# A minibinder for the BACK domain of Kelch-like protein 41b

A phenylalanine ringed by several binder side chains marked one end of this largely helical site on the BACK domain of zebrafish Kelch-like protein 41b. All structures and outcomes described here were computed, and none was confirmed by experiment.

Target sequence: CLAVFRLGLVLSVPRLAIAARDFIADRFETVSSEEEFLQLAPHELLALIGGDMLNVEKEEVVFESVMKWVRNDKANRVKSLAEAFDCIRFRLLPEKYFREKVE

Starting minibinder, 77 residues: SRFVIRQLERLLEEVKRAPGSEIERLIREVYRIVDESGDLRLRVIARVVRPLFDGTTAENQRIVLIALIEALIRVLN

Structure prediction before any mutation:
Amino acid sequence: CLAVFRLGLVLSVPRLAIAARDFIADRFETVSSEEEFLQLAPHELLALIGGDMLNVEKEEVVFESVMKWVRNDKANRVKSLAEAFDCIRFRLLPEKYFREKVE
Amino acid sequence: SRFVIRQLERLLEEVKRAPGSEIERLIREVYRIVDESGDLRLRVIARVVRPLFDGTTAENQRIVLIALIEALIRVLN
Repeated sequence: CLAVFRLGLVLSVPRLAIAARDFIADRFETVSSEEEFLQLAPHELLALIGGDMLNVEKEEVVFESVMKWVRNDKANRVKSLAEAFDCIRFRLLPEKYFREKVE
Repeated sequence: SRFVIRQLERLLEEVKRAPGSEIERLIREVYRIVDESGDLRLRVIARVVRPLFDGTTAENQRIVLIALIEALIRVLN
């Protein structure tokens, strides 16, 4: 589904990109663990996570996936960090996530 | 909490204007504030971001630090 999303962006076919993103949102944890996720260009990542319709069940997965994506190419991707963080609803990160990570 | 937000806002403006030679000091200052706050959320977010400061330029560190401070303020609001 990432390939279809990226194709929609490259071809400037918004309905294709939106439909693929909606499909990805329901399966975000699985999709964000795929190798192709790490290959997303910055504008593709931001288009994926920044849409009003991306409503994932676990916001911590979005936070962790952004960090993994940035770490995969720090030199080129830190410039996108602030914009990516704007797409994360930090107030929705659950208390359990914080407790588990502090250990 | 309002006190921590104001400290972070002051540092944010300082980071935007500071010369590159000061950025490592400002990183340490932000982490000190996070540690002293006692806020678990700030500590975790700062810890997850921490590796992005290693092995890079002062300008990339500035960019990361700005993003970190903004995220910390947002989680407190």

That phenylalanine, target F98, met L40, R41, V44 and I45 of the binder's helix 3, which continued across target F63 and M67 toward K74. Binder helix 4 ran back over target V78, L81, F85 and F90. Each round mutated the best binder so far, called the parent.

Round 1. The R47K variant was predicted to engage the target more strongly than the starting design. In helix 3, arginine had rested against target V102 and hydrogen-bonded to the backbone of K101 and V102. Lysine gave up the packing but extended the bonding to target E103, while binder V48 gained contact with target K101. The compact ammonium group may have fitted better among the backbone carbonyls. R47K was carried forward.

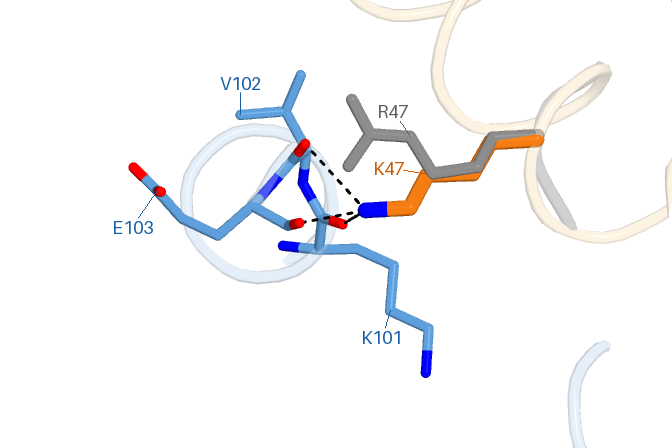
R47K beside target K101, V102 and E103, with the old side chain gray, the new one orange and target residues blue. The close-ups each come from a single predicted structure, whose polar contacts are dashed; the discussion ignores those that don't recur across predictions.

Round 2. For L52R, the computed binding call was far weaker than for the parent. Leucine had lain at the end of helix 3 among target M67, V70, R71, K74 and L81, whereas the mutant could not be placed reliably on the target. A positive charge probably suited neither the hydrophobic floor of this patch nor its basic rim. Leucine stayed.

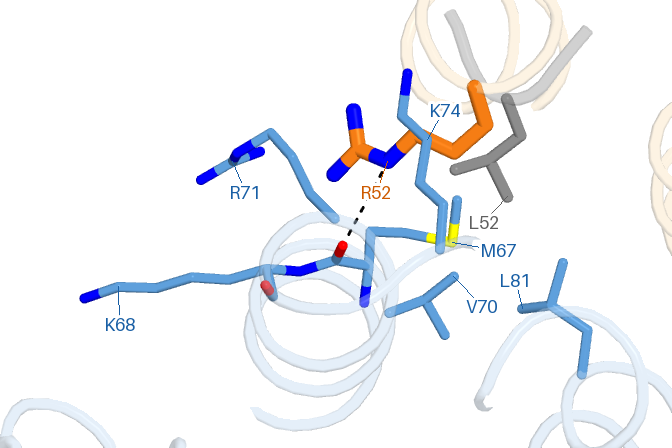
L52R among target M67, V70, R71, K74 and L81.

Round 3. V48I left the binder about as potent as the parent in the prediction. Like valine, isoleucine touched target F63 and M67, although it lost K101 and a few contacts shifted elsewhere. Either branched hydrophobic residue seemed adequate to cover this patch, and the parent was retained.

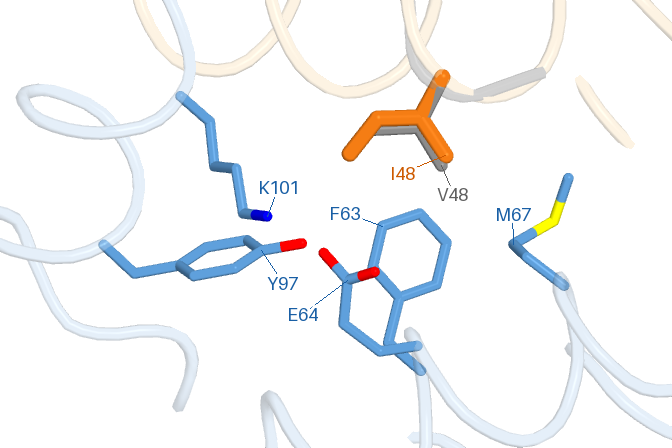
V48I with target F63, M67, Y97 and K101.

Round 4. The V44I variant's modelled engagement with the target faded. Valine had fitted against target F98, K101 and V102, and isoleucine lost V102. Binder K47 also lost its backbone bonds to target V102 and E103, and binder I45 parted from target F90. The extra carbon may have nudged helix 3 out of its seat, and the mutation was dropped.

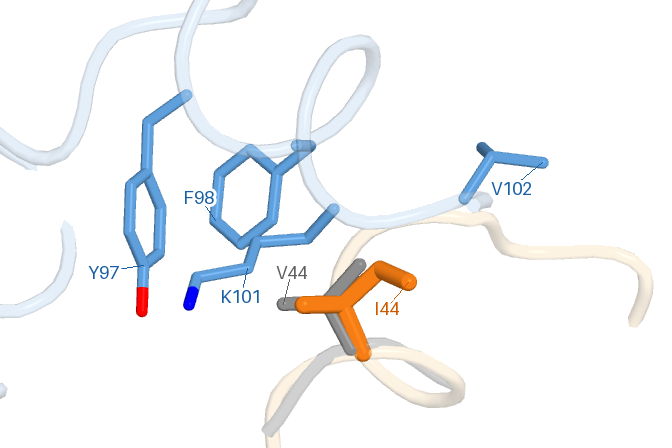
V44I beside target Y97, F98, K101 and V102.

Round 5. With R41F, predicted binding fell far below the parent's. Arginine had leaned on target F98, and the ring reached F90 and R91 as well. However, binder L40 came away from target F98, R99 and V102, suggesting that room for the ring was made at its neighbour's expense. Arginine was kept.

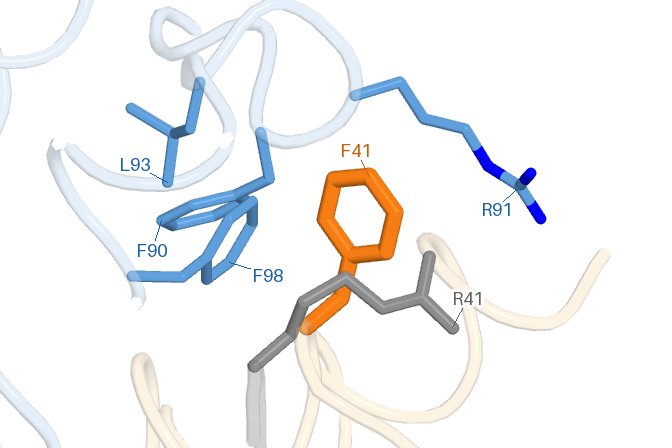
R41F with target F90, R91, L93 and F98.

Round 6. A67Y was predicted to make the binder far less potent. The alanine methyl on helix 4 had nestled against target L81, A82 and F85; with tyrosine, no dependable arrangement of the complex emerged. The helices probably approached too closely here to admit a ring, and the parent stood.

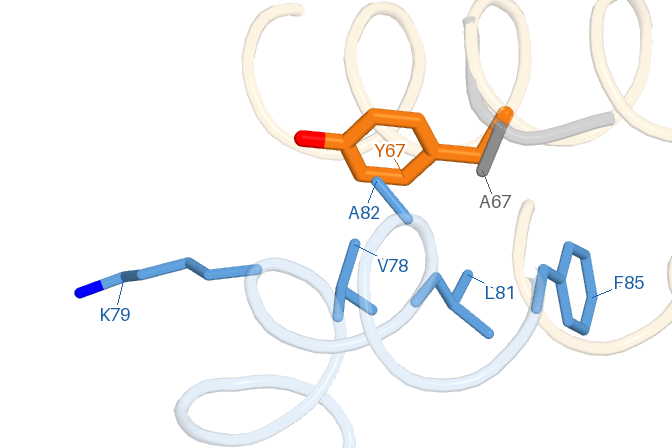
A67Y facing target L81, A82 and F85.

Round 7. The V75E variant's expected engagement dropped sharply. Valine, near the end of helix 4, had covered target F90, while glutamate only grazed F90 and R91. Binder R41 gained bonds to the backbone of those target residues, but binder V44 and K47 lost target V102. Trading hydrophobic cover for a carboxylate beside an aromatic ring was the likely cost. Valine remained.

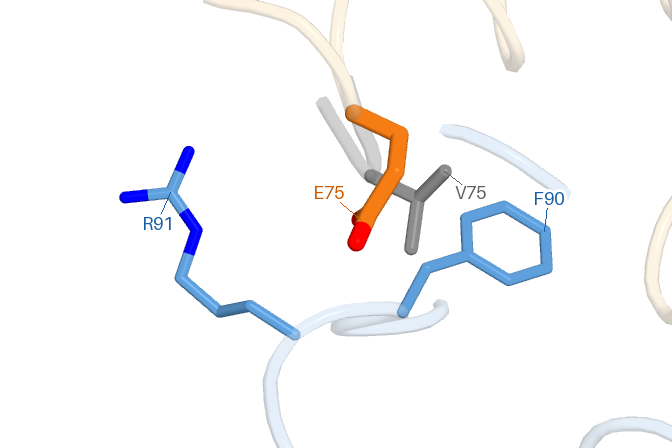
V75E near target F90 and R91.

Round 8. For K47Y, the computed call was weaker binding than the parent's. Lysine's bonds to the backbone of target K101, V102 and E103 disappeared, and tyrosine found no lasting partner. Binder V44 and V48 also lost some packing. A hydroxyl on a rigid ring apparently could not replace a flexible, charged donor, and the mutation was discarded.

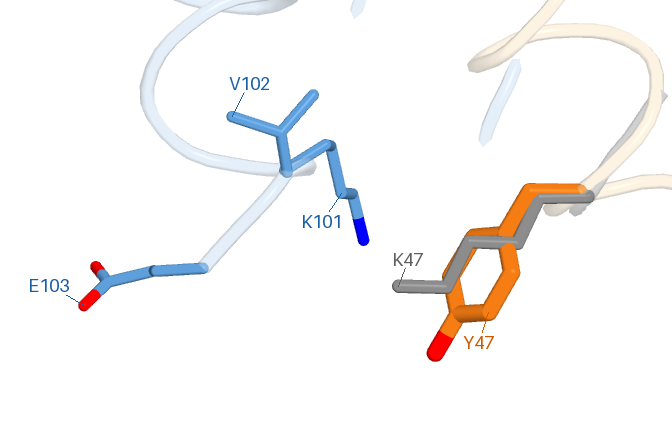
K47Y alongside target K101, V102 and E103.

Round 9. K47W lowered the binder's predicted potency relative to the parent. Tryptophan merely brushed target K101 and made none of lysine's backbone bonds, while binder V44, I45 and V48 each shed some contact. Together with tyrosine, this suggested that the position rewarded hydrogen bonding over aromatic surface. Lysine was retained.

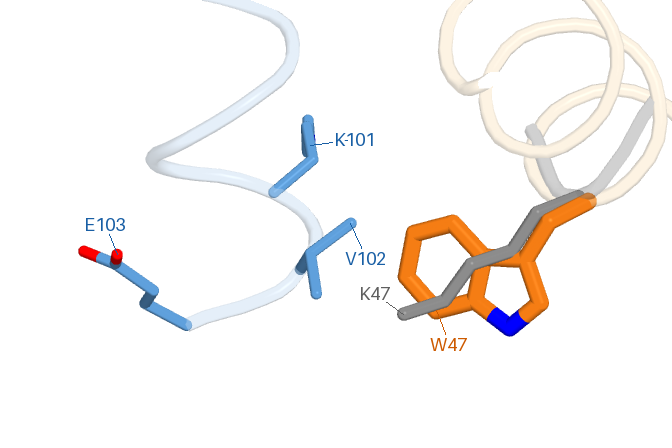
K47W alongside target K101, V102 and E103.

Round 10. The K47R+V48D+A71L variant engaged the target less well in the prediction. Arginine kept only the backbone bond to target K101 and sat near that residue's like charge. Aspartate held target F63 but lost M67 and K101, while leucine touched target F85 and F90 as alanine had. Undoing round 1 and placing an acid on a hydrophobic patch were both plausible costs, but their shares could not be separated. The set was dropped.

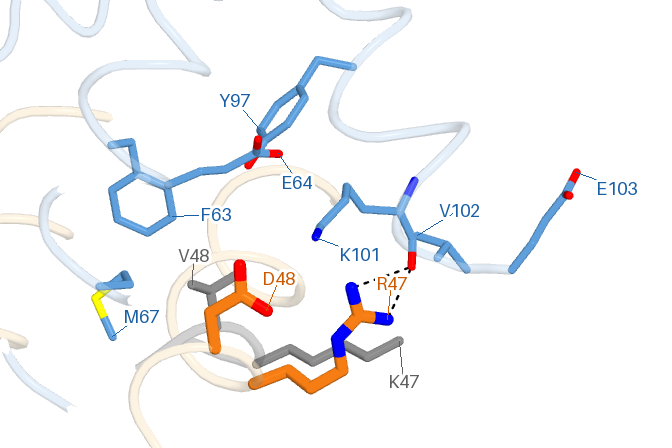
K47R+V48D with target F63, M67, K101, V102 and E103.

Round 11. For I63Q+A67F+A71M, computed binding was much weaker than the parent's. These helix 4 positions had spanned target K79, L81, A82, F85 and F90, and the mutant had no trustworthy placement. A ring at binder position 67 recalled round 6, although this combination could not single it out. None of the mutations was kept.

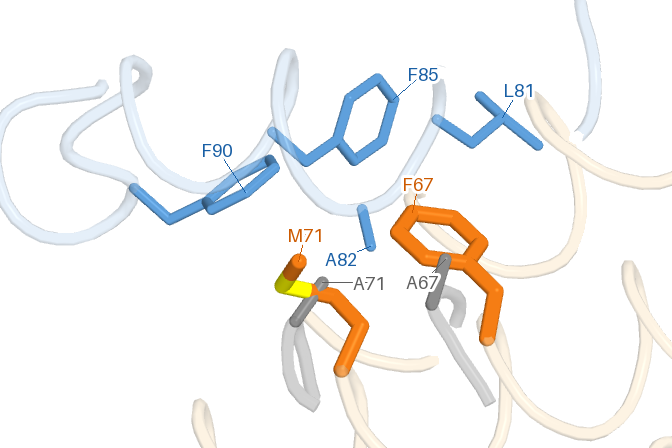
A67F+A71M against target L81, A82, F85 and F90.

Round 12. R74Y rendered the modelled binder far less potent. Arginine on helix 4 had formed a salt bridge with target D86 and hydrogen bonds to the backbone of F85, D86 and I88. Tyrosine instead lay against target R89 and F90, with a backbone hydrogen bond to R91. Those contacts apparently could not replace a guanidinium group that satisfied an acid and nearby carbonyls together. Arginine stayed.

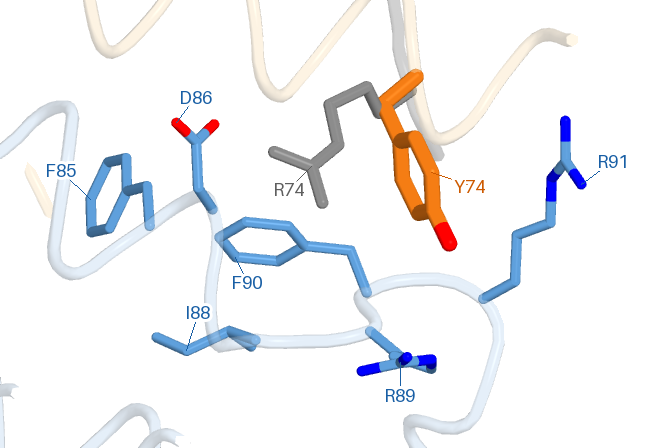
R74Y among target F85, D86, I88, R89, F90 and R91.

Round 13. The L40I variant's predicted engagement intensified slightly. Isoleucine met target F98, R99 and V102 just as leucine had, so the contacts did not explain the small gain. L40I joined R47K in the parent.

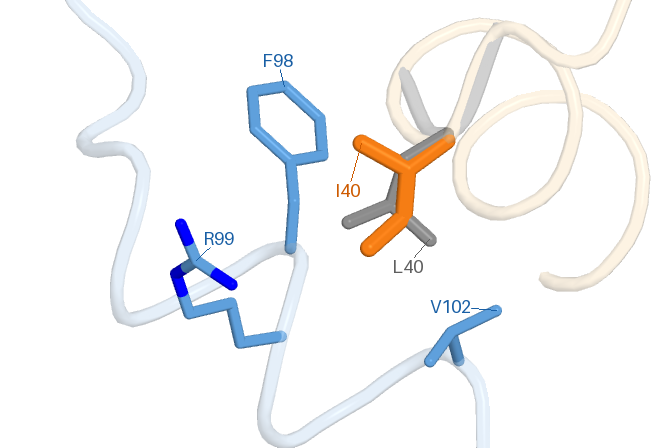
L40I beside target F98, R99 and V102.

Round 14. For T56I+I63A+E70Q, the computed binding call improved on the parent. In the binder's loop, threonine had lacked a stable partner, whereas isoleucine lay against target K74. Alanine loosened the contact at position 63 with target K79, and glutamine skimmed target A82 and D86. Binder N60 gained a bond to the backbone of target A75, though binder L52 and V64 lost target L81. New loop packing or removal of a negative charge near target D86 may have helped, but neither was isolated. All three mutations were carried forward.

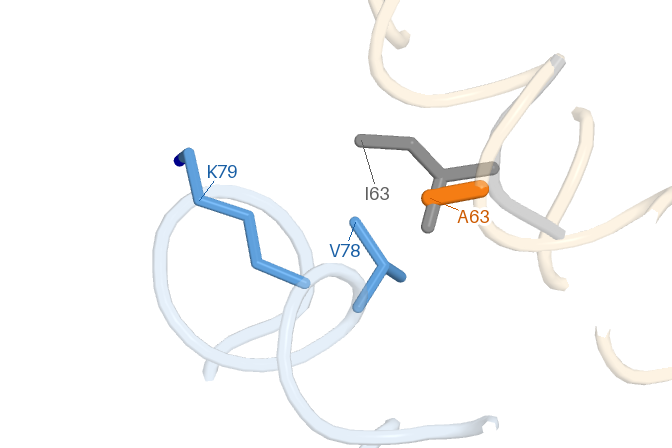
I63A next to target V78 and K79.

Round 15. A71L left the binder's expected potency about level with the parent's. Leucine on helix 4 kept alanine's partners, target F85 and F90. Elsewhere, gains and losses seemed to cancel: binder L52 recovered target L81, for example, while binder V49 lost target F85. The position apparently had room for more bulk without profiting from it, and alanine remained.

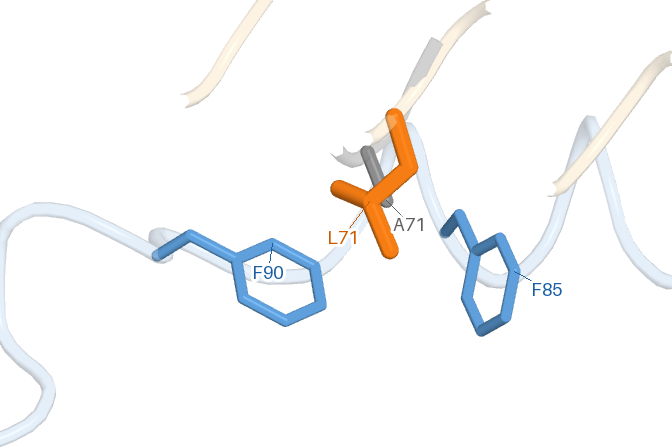
A71L against target F85 and F90.

Round 16. The P51W variant's modelled engagement held roughly steady. Both residues hydrogen-bonded to target K74 through the binder's backbone, and the indole added no packing of its own, although some contacts rearranged elsewhere. Reliance on the main chain may explain why such different side chains performed alike. Proline was kept.

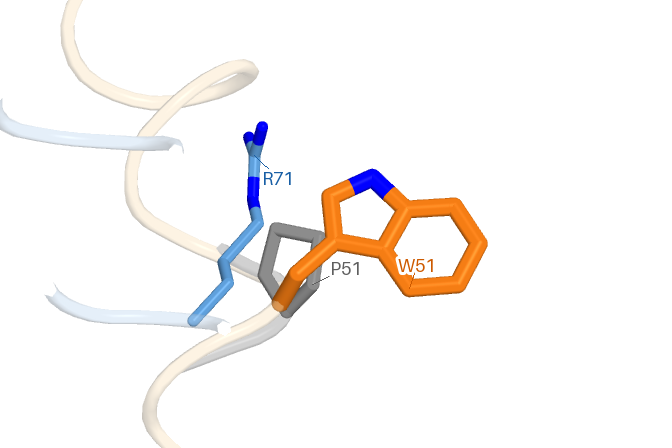
P51W near target R71.

Round 17. With V44M, the predicted call was far weaker binding than the parent's. Methionine kept target F98 and K101 and reached F63 and Y97, but gave up V102. Binder K47 shifted a backbone bond from target K101 to V102, and binder V49 and L52 lost target M67 and R71, respectively. As with isoleucine, a larger residue here seemed to unsettle helix 3, and valine stayed.

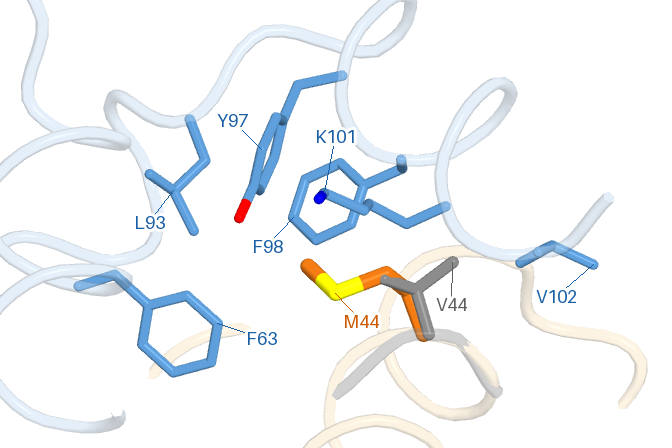
V44M among target F63, Y97, F98, K101 and V102.

Round 18. V48I+A67K+R74H made the binder far less potent by computation. No reliable complex remained to compare with the parent's packing against target F63, M67 and F85 or its salt bridge to target D86. V48I alone had been neutral in an earlier parent, so crowding at binder position 67 and loss of R74 were the likelier causes, in unknown proportion. The parent was unchanged.

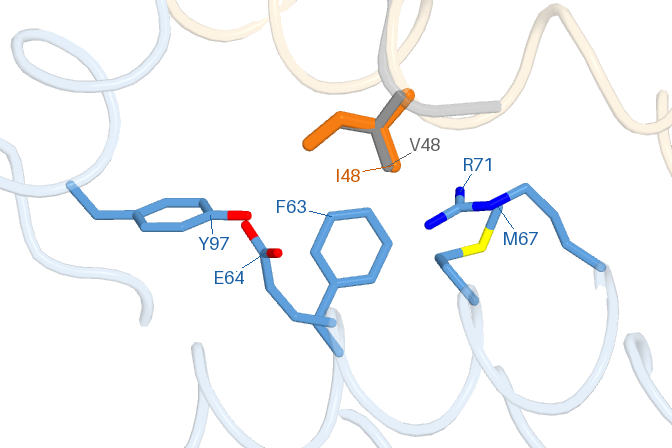
V48I with target F63, E64, M67, R71 and Y97.

The best design overall came from round 14 and carried L40I+R47K+T56I+I63A+E70Q. It was predicted to bind far better than the starting design, and its interface was modelled with confidence.

Final sequence: SRFVIRQLERLLEEVKRAPGSEIERLIREVYRIVDESGDIRLRVIAKVVRPLFDGITAENQRAVLIALIQALIRVLN

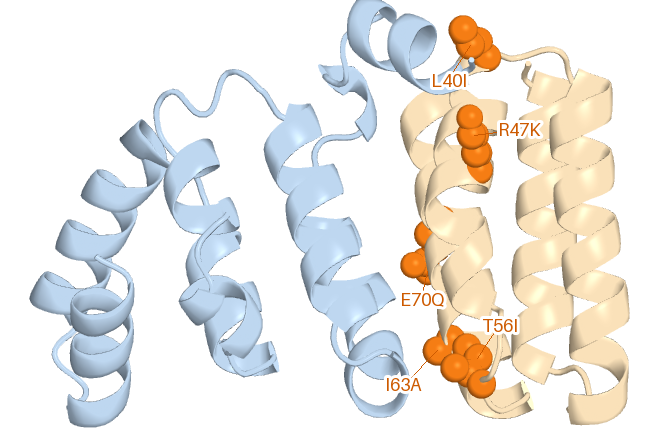
The whole final complex, with the target pale blue, the binder pale orange and side chains that differ from the start as orange spheres.

Against this target, the predictions favored a closely fitted aliphatic face. Binder I40, V44 and I45 surrounded target F98; binder V48, V49 and L52 covered target M67; and binder A67, A71 and V75 lay along target F85 and F90. Valine was preferred to larger residues at binder position 44, and alanine at 67, while positions 52 and 75 fared far better with hydrophobic residues than with the charged ones tried. Binder positions 48, 51 and 71 accepted isoleucine, tryptophan and leucine, respectively, without benefit.

Around that face, the predictions favored flexible, positively charged donors: binder K47 for the backbone at the target's C-terminal end, and binder R74 for target D86 and the adjoining backbone. They also favored binder I56, A63 and Q70 as a set. They argued against aromatic rings at binder positions 41, 47, 67 and 74, against charges on the hydrophobic patches, and against larger side chains that won new contacts while their neighbours lost old ones.